A nanobody against a bacterial HTH ArsR-type domain protein

A proline near the start of a helix marked this site on the target, a bacterial HTH ArsR-type domain-containing protein. Beside it lay nonpolar helix side chains, a glycine-rich loop and a strand region carrying charged residues. The binder was a 115-residue nanobody, numbered sequentially along its chain rather than by an antibody scheme. All structures and outcomes here came from computational prediction, and none was measured in an assay.

Target sequence: MDTTDFIDQQEHIETAARALKAIAHPLRLKILCVLGGAEICVQDIVEAVGTSQSNISQHLAIMRDKRVLLARKDANRVYYRIGDPRTLQLIGLMREAFCGEPCRPAKRN

Starting nanobody: QVQLQESGGGLVQAGGSLRLSCAASGSISEIYQATWYRQAPGKQREWVATMVKGWPPKYASSVEGRFTLSRDNAKNTVYLQMNSLKPEDTAVYYCNLIDRGGEYWGQGTQVTVSS

In the starting model, the nanobody's Y32, Q33 and I98 gathered around that proline, target P85. CDR2 reached from target L88, Q89 and I91 across to the loop following V34, while framework residues met target A38, E39, R72 and D74. Each design made one replacement in the reference, meaning the best design up to that point, and was compared with it.

K58L, in CDR2, was predicted to be severely harmful. The lysine had hydrogen-bonded to the backbone of target V34 and lain against L35, G36 and A38. With leucine, no reliable binding arrangement emerged. Leucine is shorter and its side chain cannot donate a hydrogen bond, so it probably left the loop without an anchor.

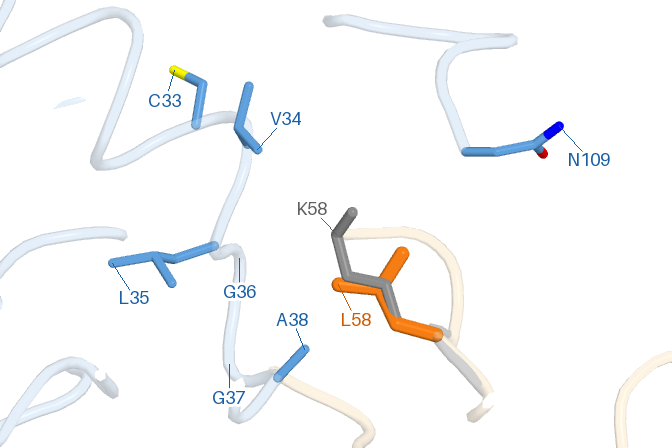
K58L overlaid on the reference pose beside target V34, L35, G36 and A38, with the old side chain gray, the new one orange and target residues blue. These views use one predicted model apiece and draw its polar contacts as dashes; the text counts only contacts that most of the models share.

Q33A, in CDR1, was predicted to be harmful. The glutamine had rested on target P85, whereas alanine made no lasting contact and the nanobody shifted. Its W55 gained target C33, but Y32 left P85, Q44 left D74, and K53 lost its backbone hydrogen bond to Q89. The glutamine's bulk seemed to help seat the whole binder.

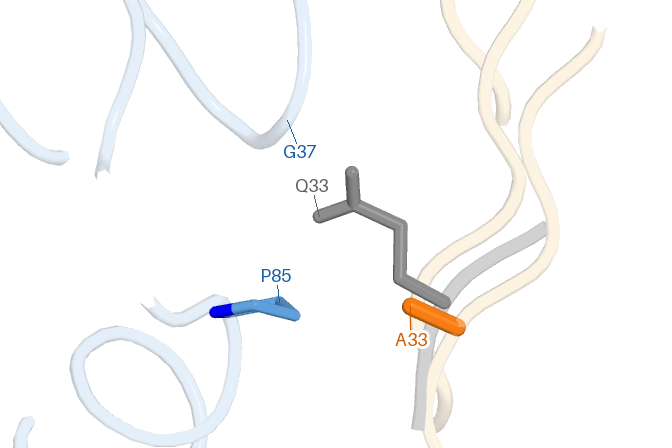
Q33A with target G37 and P85.

Y32D, next door, was also predicted to be harmful. Tyrosine had covered target P85, R86 and Q89. Aspartate traded that packing for a hydrogen bond to Q89, and the bond from binder K53 to the same residue disappeared. A small charged group was apparently a poor substitute for nonpolar surface here.

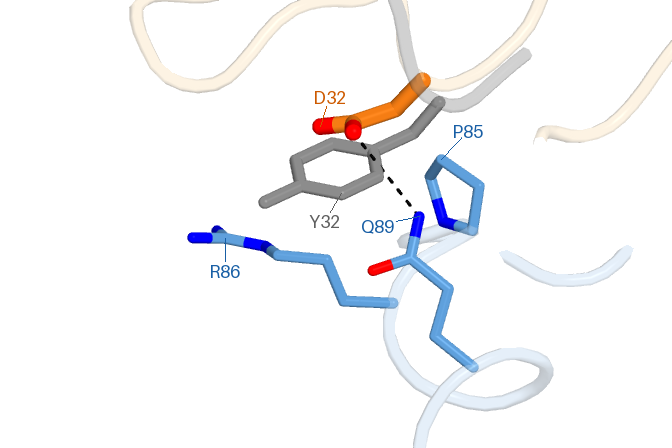
Y32D with target P85, R86 and Q89.

For K58M, the predicted effect was very harmful, and the complex could not be modelled with confidence. Methionine has much of lysine's length and flexibility but lacks the charged tip that bonded to the target V34 backbone. This suggested that reach alone was insufficient.

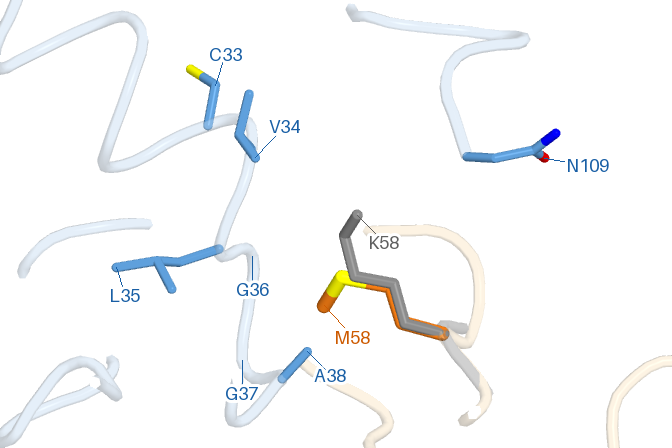
K58M overlaid on the reference pose near target V34, L35, G36 and A38.

G54I, in CDR2, was predicted to be strongly harmful. The glycine had only grazed target R104, yet isoleucine left the nanobody without a dependable pose. So faint a contact did not explain the result. Glycine can adopt backbone angles that are unfavorable for other residues, and the loop may have needed that freedom.

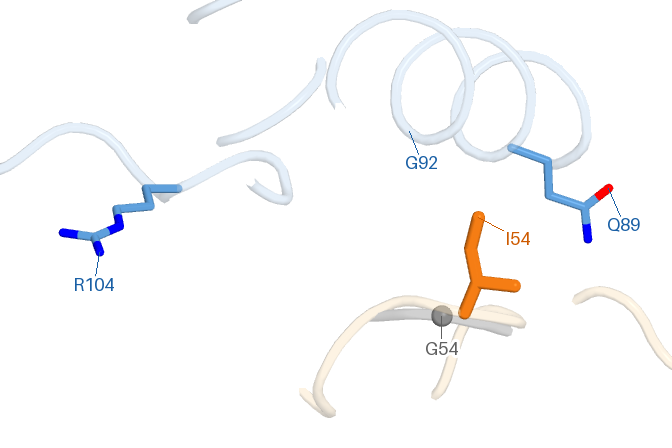
G54I with target Q89, G92 and R104.

E103K, in CDR3, came out as harmful in the prediction. The binder's glutamate had formed a salt bridge with target R81, while lysine merely brushed G83. Binder Q44 gained a hydrogen bond to R72 and W55 reached C33, but these did not compensate. Placing a positive charge near the arginine was a likely cause.

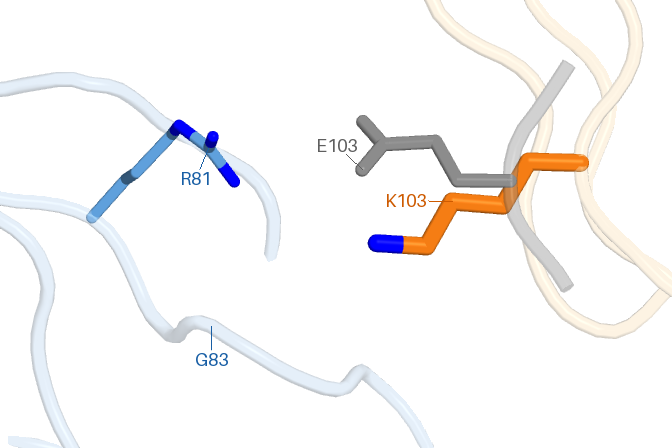
Binder E103K with target R81 and G83.

G54Y was predicted to be highly harmful. In place of glycine's marginal contact with target R104, the model offered no trustworthy complex. A large ring could have crowded the target or distorted the loop just ahead of binder W55.

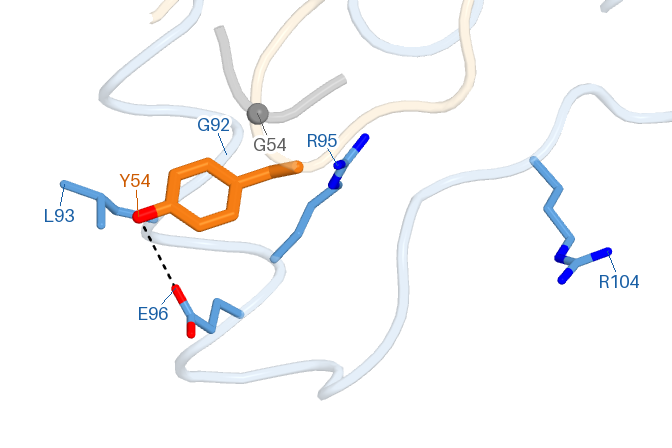
G54Y with target G92, R95, E96 and R104.

P56I, in CDR2, was predicted to be harmless, leaving the design about level with the reference. Proline had lightly touched target P105 and A106, and isoleucine held no consistent contact. The position appeared to contribute little, and the replacement was not carried forward.

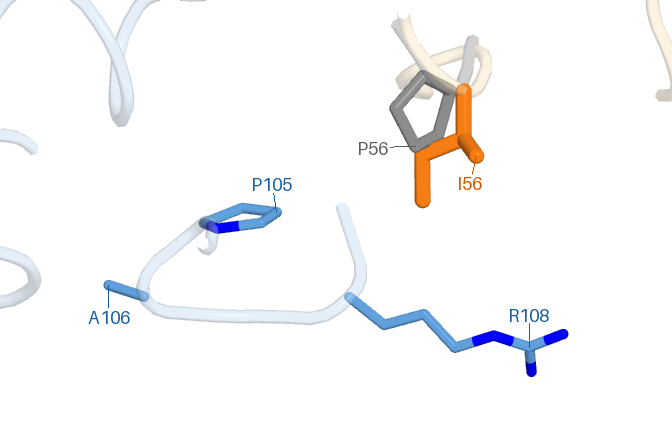
P56I with target P105, A106 and R108.

With G54F, the prediction was again severely harmful. The glancing contact with target R104 gave way to an uncertain placement of the whole nanobody. Branched, polar aromatic and nonpolar aromatic side chains had all fared alike, pointing to a need for glycine's small size or flexibility.

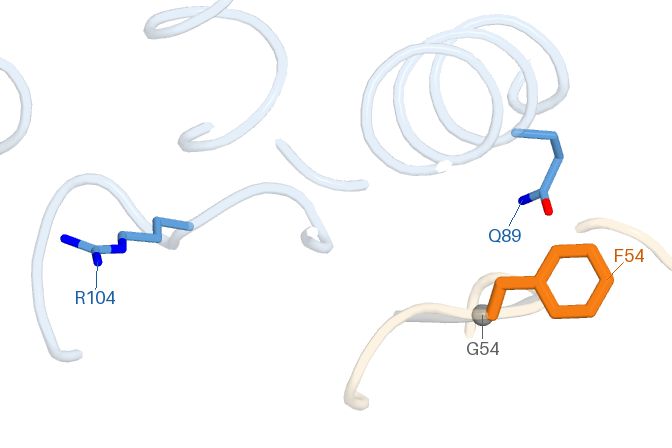
G54F with target Q89 and R104.

R100W, in CDR3, was predicted to be very harmful. The arginine had only skimmed target R86, but with tryptophan no convincing complex formed. The contacts did not account for this, although a bulky indole might have disturbed the shape of CDR3.

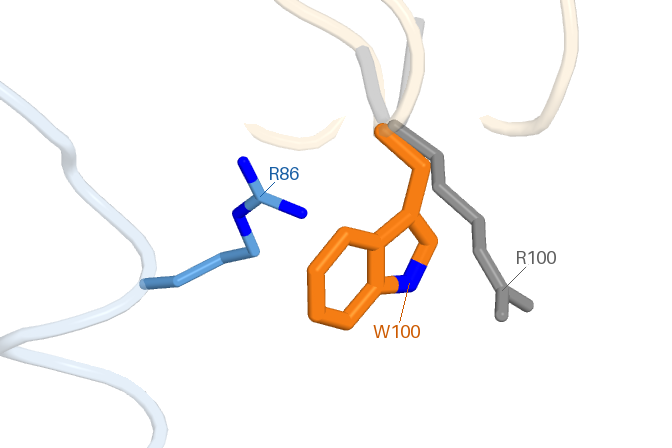
R100W overlaid on the reference pose beside target R86.

V52T, in CDR2, was predicted to be strongly harmful. Valine had sat against target L88, and the threonine design had no reliable pose. Threonine has nearly the same shape with a hydroxyl in place of a methyl, so this spot probably required a nonpolar surface.

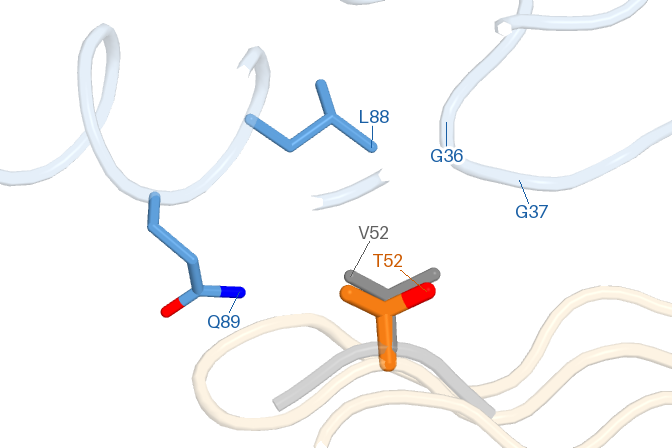
V52T overlaid on the reference pose near target G36, G37, L88 and Q89.

V52I was likewise highly harmful by prediction. Isoleucine preserved the nonpolar character of the valine that met target L88, yet the nanobody could not be placed confidently. Taken with threonine, this implied a snug fit that tolerated neither polarity nor an extra carbon.

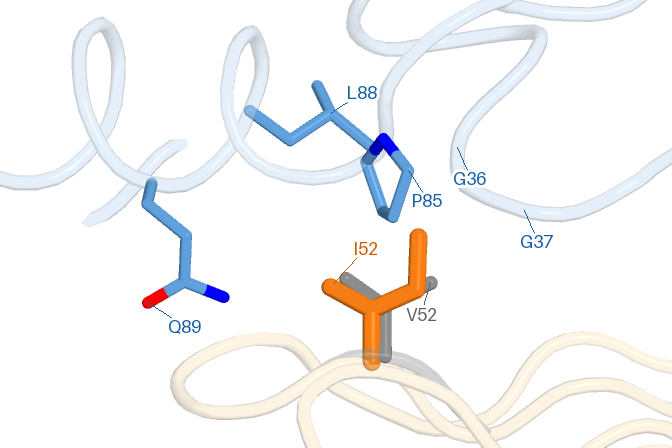
V52I with target G36, G37, P85, L88 and Q89.

Y32L was predicted to be helpful and became the new reference. Leucine kept tyrosine's packing on target P85 and R86 but gave up Q89. Elsewhere, binder W55 gained target C33 and C103, while binder E103 lost its salt bridge to R81. Unlike aspartate, leucine retained a nonpolar surface, and its smaller size may have let CDR2 settle closer. The salt bridge was evidently dispensable in this arrangement.

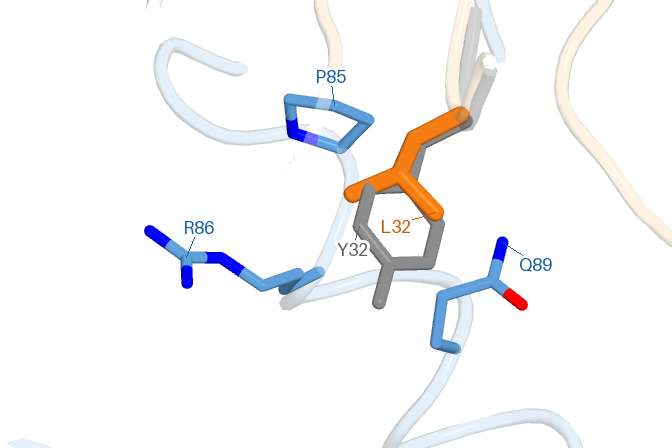
Y32L with target P85, R86 and Q89.

W55Y, made in the L32 reference, was predicted to be harmful. This CDR2 tryptophan had spanned target C33, L88, I91 and C103 and hydrogen-bonded to the L88 backbone. Tyrosine kept the bond and the packing on L88 but lost the rest, suggesting that a single ring was too small for the patch.

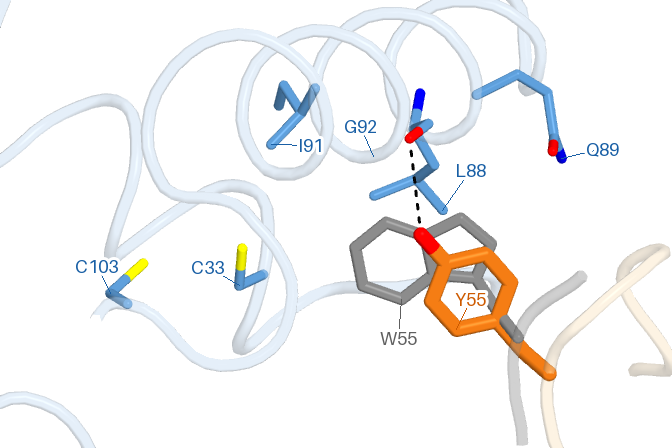
W55Y with target C33, L88, I91 and C103.

W55F was harmful in the prediction too. Phenylalanine retained only the packing on target L88, with no hydrogen bond, and binder L32 slipped off P85. Since tyrosine had fallen short even with the bond, the breadth of the indole appeared to matter in both cases.

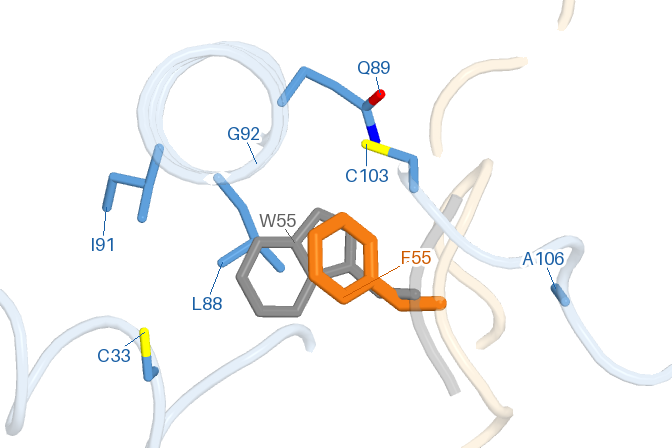
W55F with target C33, L88, I91 and C103.

K58R was predicted to be helpful and joined L32 in the reference. By then, lysine bonded to the backbone of target V34 and touched A38. Arginine kept both, added a hydrogen bond to the L35 backbone and lay against G37. Its guanidinium can donate to neighboring carbonyls at once, which plausibly suited this loop and fitted the poor results with leucine and methionine.

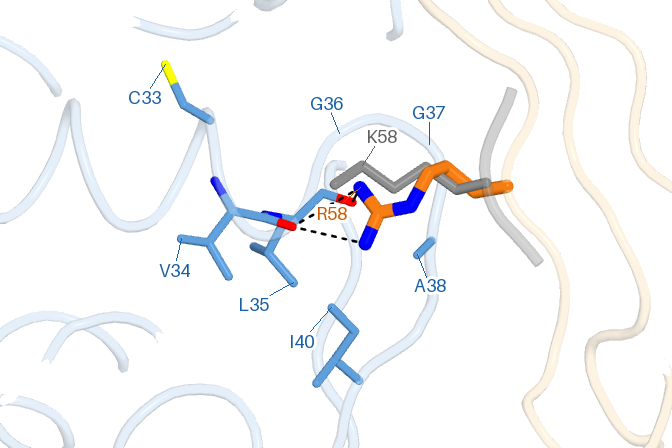
K58R with target V34, L35, G37 and A38.

I98F, in CDR3, was predicted to be helpful and was kept. Both side chains leaned on target P85. Binder Q44 picked up a contact with target D74, and R58 lost the one with G37. Aromatic rings often stack well on proline, which may explain the gain, though the contacts alone did not establish it.

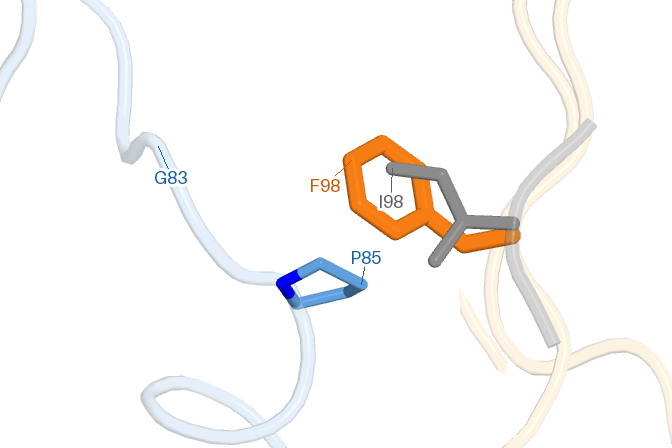
I98F with target G83 and P85.

The best design overall was Y32L/K58R/I98F. It was predicted to be far better than the start, although its modelled interface was only moderately confident. In that model, L32 rested on target R86, Q33 and F98 covered P85, and the unchanged P56 lay against P105.

Final nanobody: QVQLQESGGGLVQAGGSLRLSCAASGSISEILQATWYRQAPGKQREWVATMVKGWPPRYASSVEGRFTLSRDNAKNTVYLQMNSLKPEDTAVYYCNLFDRGGEYWGQGTQVTVSS

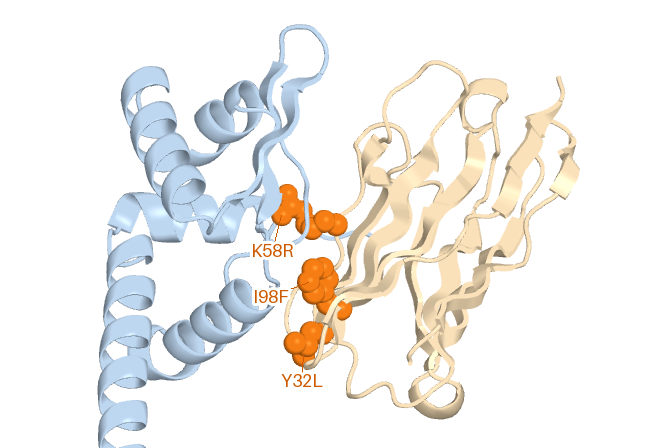
The whole final complex, with the target pale blue, the nanobody pale orange and the side chains that differ from the start as orange spheres.

For this target, the predictions favored a binder that covered a nonpolar helical patch and donated hydrogen bonds to the adjoining loop. Around target P85 and R86, they preferred leucine at binder position 32, glutamine over alanine at 33 and an aromatic ring at 98. Target L88 called for a closely fitting valine at 52 and for tryptophan at 55, broad enough to reach C33, I91 and C103. The backbone of target V34 and L35 was best served by a long, positively charged donor at 58, with arginine ahead of lysine. Binder Q44, W47, T50 and K53 also made contacts but were never varied.

The predictions argued against nonpolar residues at binder position 58, smaller rings at 55, added bulk or polarity at 52, aspartate at 32 and lysine at 103 near target R81. They also favored keeping the binder's G54 and R100, where bulky replacements were very costly even though the original residues hardly met the target.